Our target is a winged helix-turn-helix domain-containing protein from Enterobacteriaceae: MDSDNKELFGYLIDNKVLVDIKNHRLISLSSEKAIDEKKIVGLRATMMRLLIYVLSAEPERIISNDEIMFYVWDSYKLSSSNQRLWQVMQSLEKKLIQFGIDEEFIVRVKPSGYYIKHQIVTPLYYFTSSM

We start from this 74-residue minibinder: MIELQIMPFTEEKGGEIYYKFVVLLEYEDPDDPGKWRVLAVPLNLNKEQLNKIVELVEEGDIKKVIEFIKEVKQ

The two are predicted to dock like this:
Amino acid sequence: MDSDNKELFGYLIDNKVLVDIKNHRLISLSSEKAIDEKKIVGLRATMMRLLIYVLSAEPERIISNDEIMFYVWDSYKLSSSNQRLWQVMQSLEKKLIQFGIDEEFIVRVKPSGYYIKHQIVTPLYYFTSSM
Amino acid sequence: MIELQIMPFTEEKGGEIYYKFVVLLEYEDPDDPGKWRVLAVPLNLNKEQLNKIVELVEEGDIKKVIEFIKEVKQ
């Protein structure tokens, strides 16, 4: 029962990027040798939902375009299209590359889908000891 | 004002599991009022070090907090 009190903060990608779900942002992780504030990038709500959806997928599962459009756009009563998905995904990939994430982290699969290299993704939870 | 989040995670090296933390700090720059800064640091913390970070954050001096974190990384 006490173990059920954890809450998802976000994700760590490749020990380089902290995904902060609540504040819709990507934060660069400090290196082991240096503590510095390098980069913070805000994401629009749609892009953050897209990122979270793909990060939460089971390892190496192919996620269809229709599935993404439903959960990221349609379920929020927004219009969707393969073109809009492609544009948002392309923009998301560019932001991840700016943080040093390999461009093959998100892989487009024909005819219409994506998967990620889930091995470098670690979920992070809030510290849940009573405050 | 210092905001602190400490998030545990595990890392596997050579068949052994290590328990680590991401320490996330948000604070107003004492030299630039109105400017908020963010620092995210992966650390290998024991319980004593965890408690010390919390204590220093409650004292409210971000420079002491960052200095202690630098000591831990050594």

The site is built largely from the target's strands. It offers hydrophobic side chains, including F9, L18, I27, L124, Y125 and Y126, and charged ones such as D20 and R25, while loops contribute K6, N15, L29 and F127. The binder meets it with three strands and part of a helix. Every structure and outcome here is computed by a model, and nothing is measured at the bench. Each step mutates the incumbent, our best design so far, and is judged against it.

## Step 1: positions 8 and 26

We change P to I at position 8 and E to S at position 26, and predicted binding is much weaker. In the incumbent, P8 rests against the target's F127 and E26 forms a salt bridge with its R25. Serine cannot supply that charge, which may matter, but the model places the variant too uncertainly to show new contacts.

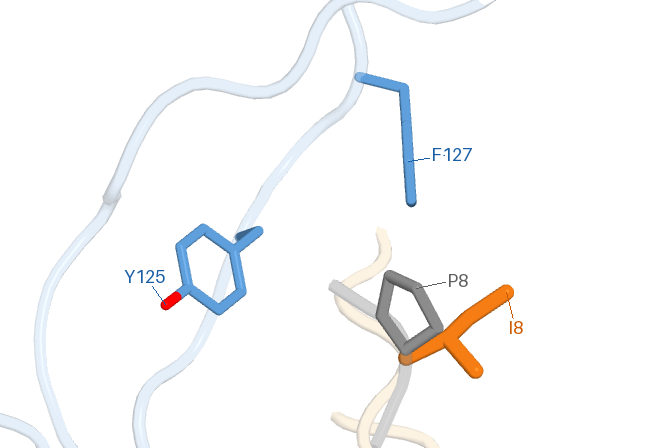
P to I at binder position 8 near the target's Y125 and F127, with the old side chain gray, the new one orange and target residues blue. Dashes in these pictures mark polar contacts in a single prediction; the text follows the consensus of the predictions, so the two can differ.

## Step 2: positions 22 and 41

Next come V to N at position 22 and V to L at position 41. Predicted affinity decreases sharply, and no reliable pose emerges. The binder's V22 lies against the target's L124, while V41 only grazes its L29 and S30. A polar amide probably suits that leucine poorly, though we cannot separate the mutations.

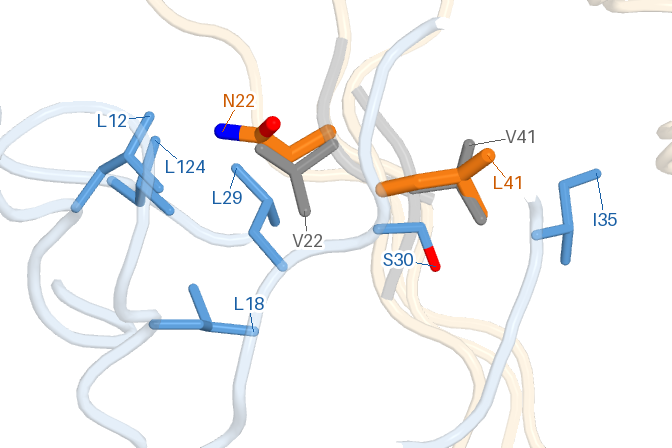
V to N at 22 and V to L at 41, laid onto the earlier pose, with target residues including L29, S30 and L124.

## Step 3: positions 37 and 69

With R to Q at position 37 and I to N at position 69, the modelled interface deteriorates badly. The incumbent pairs its R37 with the target's E37 and sets I69 against the target's I35. We remove a charge and a hydrophobic surface together, and without a trustworthy pose, either could be responsible.

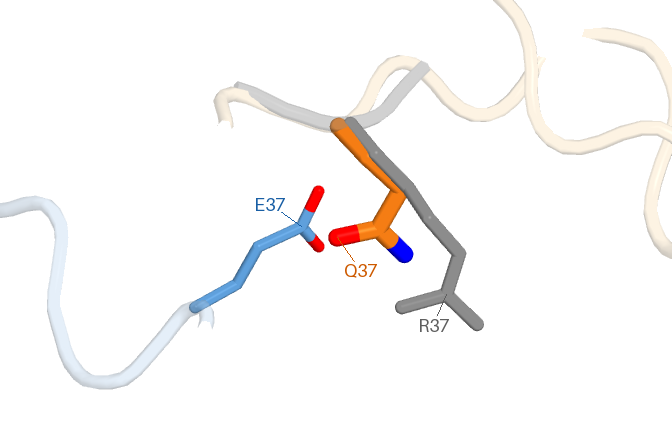
R to Q at 37, laid onto the earlier pose, beside the target's E37.

## Step 4: positions 24, 27 and 40

We try L to Y at position 24, Y to G at position 27 and A to Q at position 40. Predicted binding is greatly reduced. The binder's L24 sits against the target's F9 and L18, its A40 hydrogen-bonds through the backbone to the target's S30, and its Y27 has no lasting contact. Larger side chains may crowd the site, or glycine may loosen the strand; the placement is too doubtful to tell.

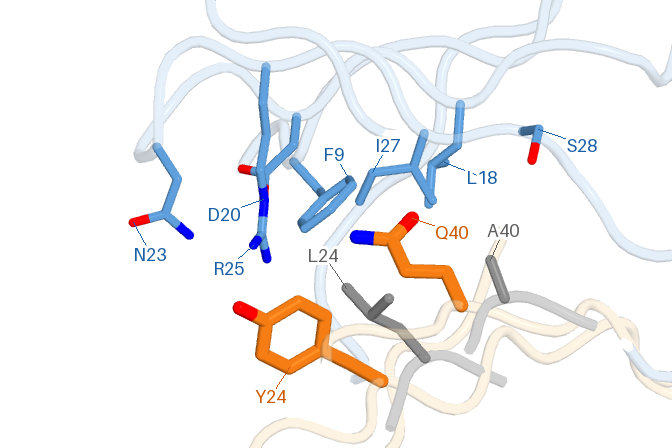
A to Q at 40 and L to Y at 24, laid onto the earlier pose, with target residues including F9, L18 and I27.

## Step 5: positions 26, 27 and 69

Now take E to D at position 26, Y to H at position 27 and I to Y at position 69. Predicted binding is far weaker, with no dependable pose. We have shortened the acid that reaches the target's R25 and enlarged the residue facing its I35, but the contacts cannot assign the loss.

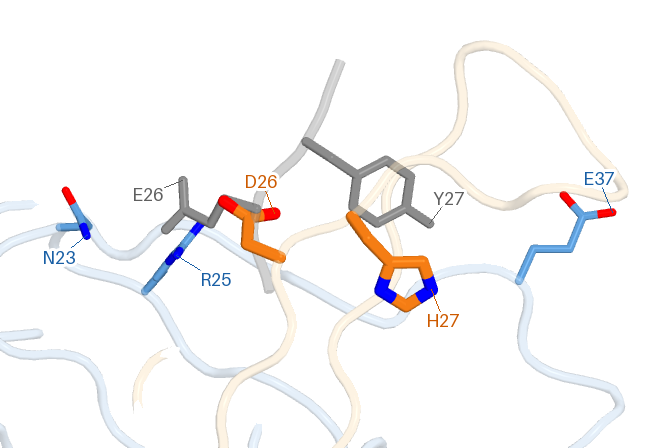
E to D at 26 and Y to H at 27, with the target's N23, R25 and E37.

## Step 6: positions 9 and 19

We make F to Y at position 9 and Y to E at position 19, and predicted affinity increases. Tyrosine keeps phenylalanine's contacts with the target's L12 and L124 and also reaches T122, a plausible neighbour for a ring with a polar tip. Position 19 has no persistent target contact either way, although an indirect contribution remains possible. Both mutations enter the incumbent.

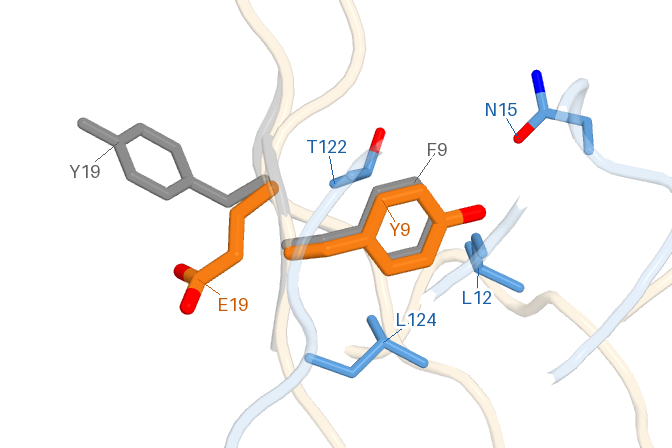
F to Y at 9 and Y to E at 19, with the target's L12, N15, T122 and L124.

## Step 7: positions 6 and 69

After I to L at position 6 and I to Y at position 69, predicted binding is essentially unchanged. Leucine, like isoleucine, leans on the target's F127 and shares a backbone hydrogen bond with it. Y69 still meets the target's I35, and the binder's M7 picks up the target's L18. Both positions seem to tolerate these swaps, and we keep the incumbent.

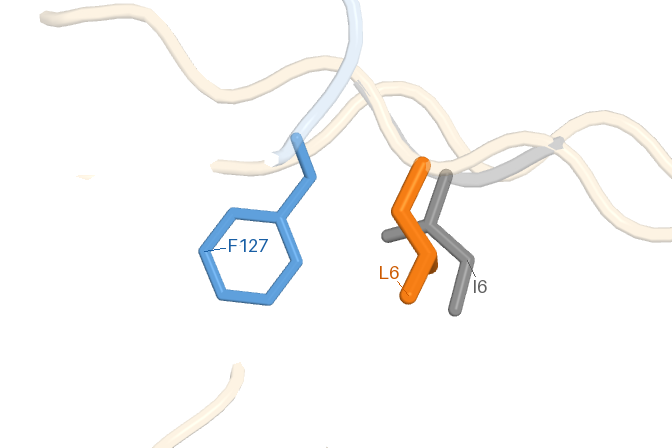
I to L at 6, beside the target's F127.

## Step 8: positions 8 and 39

Here we have P to E at position 8 and L to F at position 39. The modelled interface improves. Where proline touched only the target's F127, glutamate also lies against Y125 and K6, makes a salt bridge with K6, and forms a backbone hydrogen bond with Y125. Proline has no backbone NH, so replacing it plausibly helps the strands pair.

The binder's F39 keeps the target's I35 and adds S30, and the target's I27 now meets the binder's L24 instead of V38. The mutations share the credit, and both are carried forward.

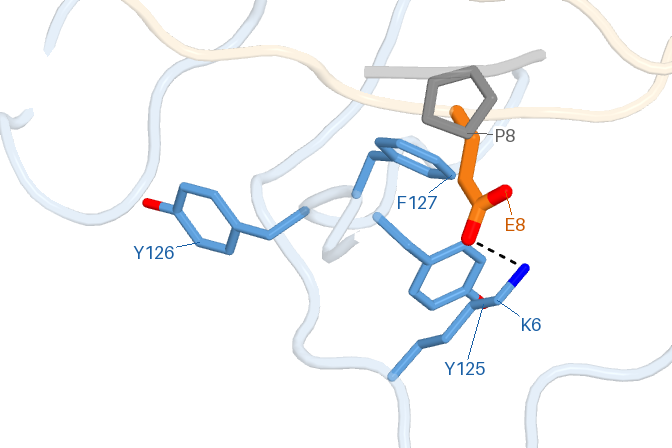
P to E at 8, with the target's K6, Y125, Y126 and F127.

## Step 9: positions 24, 40 and 70

We introduce L to V at position 24, A to I at position 40 and K to Y at position 70. Predicted affinity decreases steeply. The shorter V24 leaves the target's I27 and only brushes L18. The binder's I40 contacts the target's L18, I27 and L29 but gives up alanine's hydrogen bonds to S30, while Y70 bonds to the backbone of the target's E32. Elsewhere, the binder's V22 loses the target's L18. As in step 4, bulk at 40 may disturb the fit, but position 24 changes both times.

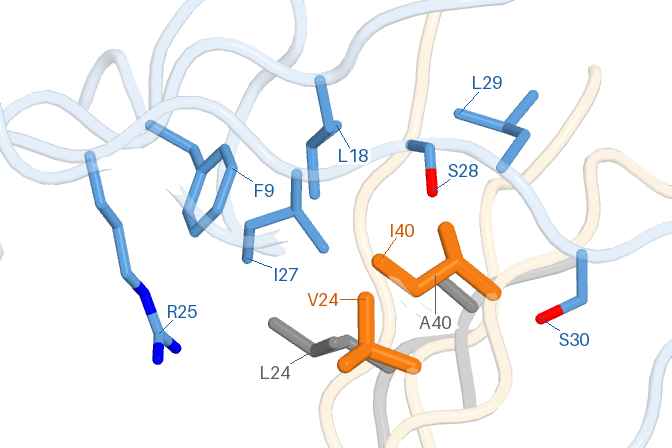
A to I at 40 and L to V at 24, with target residues including L18, I27, L29 and S30.

## Step 10: positions 41, 42 and 50

The mutations are V to T at position 41, P to A at position 42 and L to I at position 50. Predicted binding is stronger. T41 settles against the target's L29, which valine merely skimmed, and A42 gives up proline's contact there. I50 touches the target's F127, as leucine did.

The pose also shifts. The binder's L43 gains the target's N15 and L29, and its K47 gains F127, while its F39 and A40 lose packing and a backbone pairing with the target's S30. The benefit may come from this reseating as a whole. All three mutations join the incumbent.

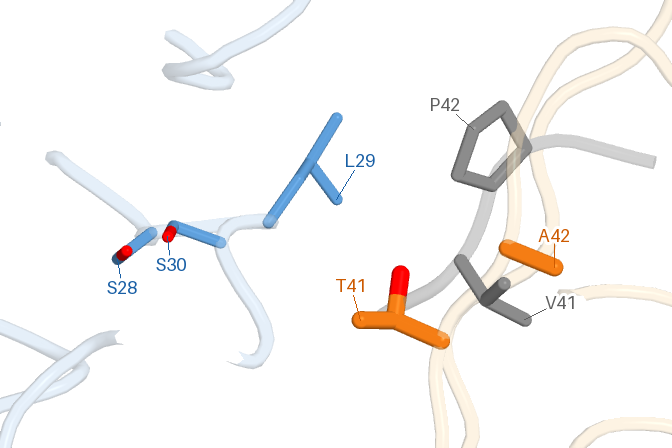
V to T at 41 and P to A at 42, with the target's S28, L29 and S30.

## Step 11: positions 26 and 43

With E to D at position 26 and L to Q at position 43, predicted binding is reduced. Yet D26 still pairs with the target's R25, and Q43 still meets its N15 and L29. Elsewhere, the binder's W36 gains the target's N23 and R25, and E8 packs less against the target's K6. Perhaps the shorter acid tugs the binder out of position, but the contacts offer no clear explanation.

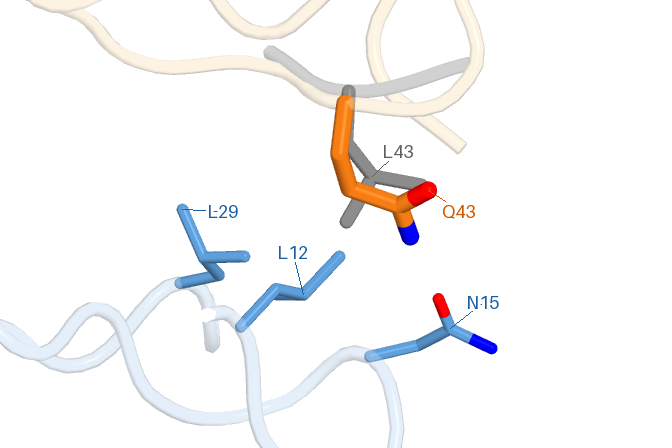
L to Q at 43, with the target's L12, N15 and L29.

## Step 12: positions 8 and 9

We change E to D at position 8 and Y to E at position 9. The modelled interface deteriorates severely. D8 keeps the backbone bond to the target's Y125 but loses the K6 salt bridge and glutamate's packing, so negative charge without the reach seems insufficient. E9 loses the target's T122 and leaves an acid against its hydrophobic L124, probably a further cost.

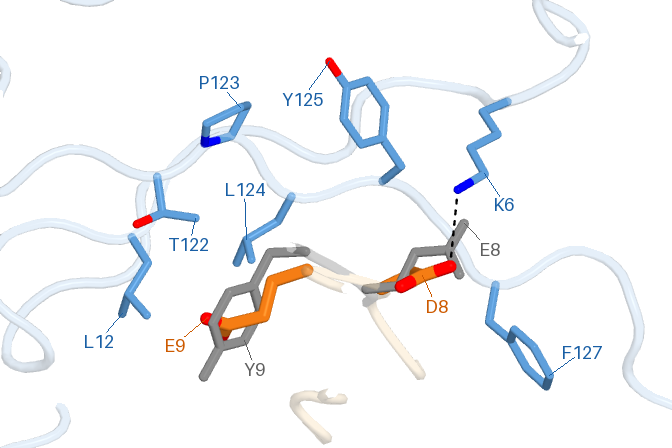
E to D at 8 and Y to E at 9, with target residues including K6, T122, L124 and Y125.

## Step 13: positions 43 and 50

L to A at position 43 and I to V at position 50 leave predicted affinity about level. A43 is only in light touch with the target's L12, N15 and L29, and V50 no longer holds its F127. The original contacts therefore look dispensable, which shifts suspicion in step 11 towards the aspartate. The incumbent stays.

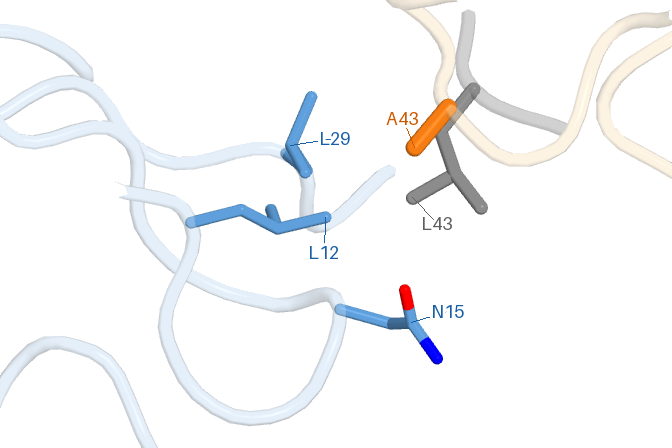
L to A at 43, with the target's L12, N15 and L29.

## Step 14: positions 8, 9 and 37

Now we make E to N at position 8, Y to Q at position 9 and R to K at position 37. Predicted binding is weaker. N8 retains only the backbone bond to the target's Y125, and Q9 keeps the target's T122 but loses L124. Position 37 hardly reaches the target's I40 with either residue, so the lost salt bridge and aromatic ring are likelier causes.

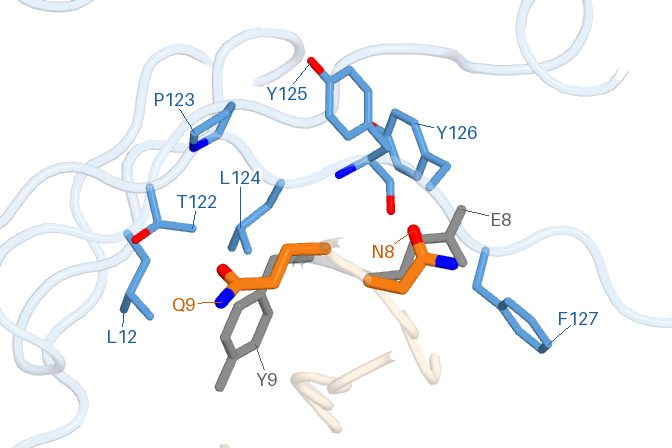
E to N at 8 and Y to Q at 9, with target residues including T122, L124 and Y125.

## Step 15: positions 8, 26 and 47

For E to S at position 8, E to D at position 26 and K to E at position 47, predicted affinity decreases. S8 keeps the backbone bond to the target's Y125 and touches F127, but the K6 salt bridge is gone. D26 holds on to the target's R25, while E47 loses lysine's contact with the target's F127. Any of the three could contribute.

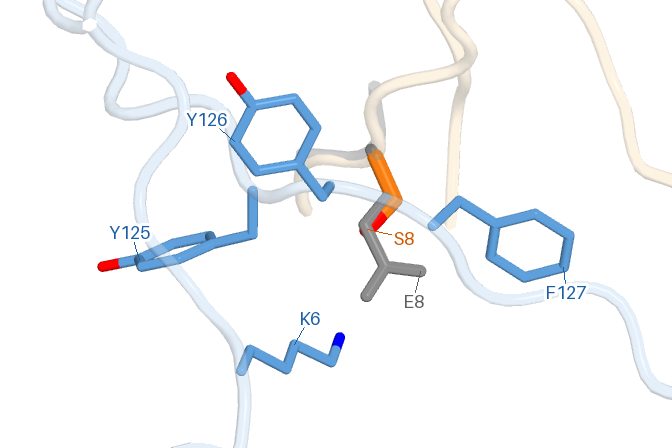
E to S at 8, with the target's K6, Y125, Y126 and F127.

## Step 16: positions 8 and 26

We combine E to N at position 8 with E to D at position 26, and predicted binding is reduced. N8 preserves the backbone bond to the target's Y125 and the F127 contact, but cannot replace the charge pairing with K6. D26 still bridges to the target's R25, and the binder's W36 again picks up nearby contacts without rescuing the result. Glutamate appears preferable at one or both positions.

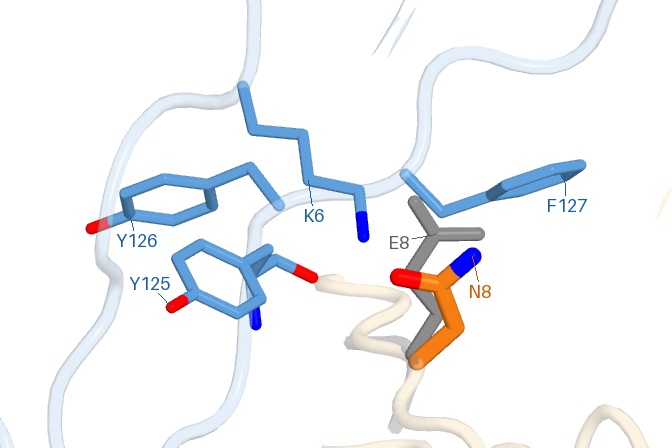
E to N at 8, with the target's K6, Y125, Y126 and F127.

## Step 17: positions 5 and 7

With Q to K at position 5 and M to W at position 7, the modelled interface deteriorates. Glutamine sat loosely near the target's R25, and lysine puts a like charge there, which probably repels. W7 keeps methionine's contacts with the target's F9 and Y125 and trades L124 for L18 and Y126. The rigid ring may fit less well, though neither mutation is tested alone.

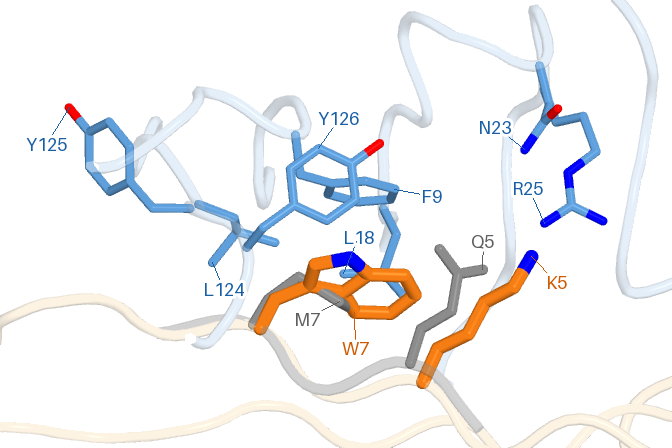
M to W at 7 and Q to K at 5, with target residues including F9, R25, L124 and Y125.

## Step 18: positions 7 and 21

We try M to S at position 7 and F to I at position 21. Predicted binding is much weaker. S7 keeps the target's F9 but loses L124 and Y125, whereas I21 still touches the target's F127. The pose shifts, and the binder's E8, T41 and L43 lose packing against the target's K6, L29 and N15, respectively. Methionine may anchor the whole arrangement, though losing the ring at 21 could also count.

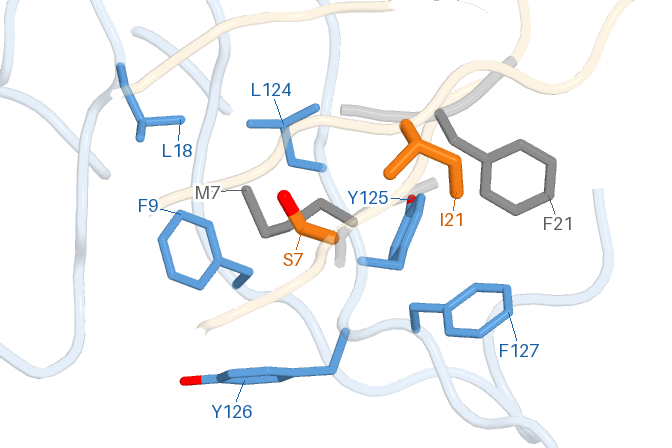
M to S at 7 and F to I at 21, with target residues including F9, L124, Y125 and F127.

## What the target asks for

The best design overall is the incumbent from step 10: MIELQIMEYTEEKGGEIYEKFVVLLEYEDPDDPGKWRVFATALNLNKEQINKIVELVEEGDIKKVIEFIKEVKQ

It carries the mutations of steps 6, 8 and 10. Its modelled interface is confident, and its predicted binding is far stronger than that of the start.

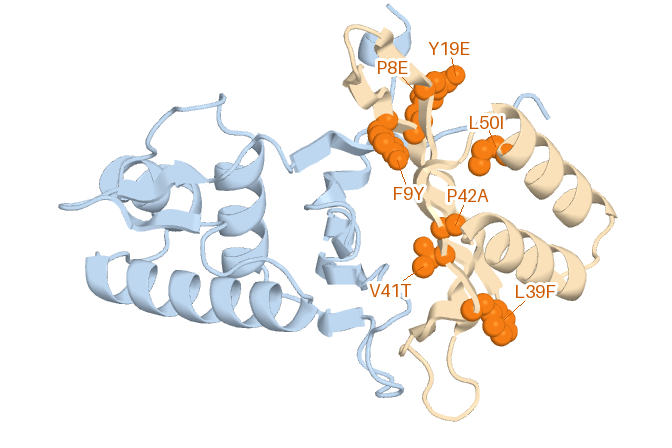
The final complex, with the target pale blue, the binder pale orange and side chains that differ from the start as orange spheres.

Mutations always came in groups, so the advice for each position is an inference. The predictions favor a first binder strand that pairs through backbone positions 6 and 8 with the target's F127 and Y125. On that strand, they favor a flexible hydrophobic M7 against the target's F9, L124 and Y125, a glutamate at 8 long enough to reach its K6, and a tyrosine at 9 spanning its T122 and L124.

Beyond it, they favor binder F21 against the target's F127, hydrophobic V22 and L24 against its L18, L124 and I27, and E26 paired with its R25. A small residue at binder position 40, followed by T41 and A42, suits the model near the target's L29. Binder positions 6, 43, 50 and 69 tolerate some variation.

The predictions argue against shortening or neutralizing the glutamates at 8 and 26, replacing the ring at 9 with an acid or amide, putting a much larger or smaller residue at 7, and bringing a positive charge close to the target's R25.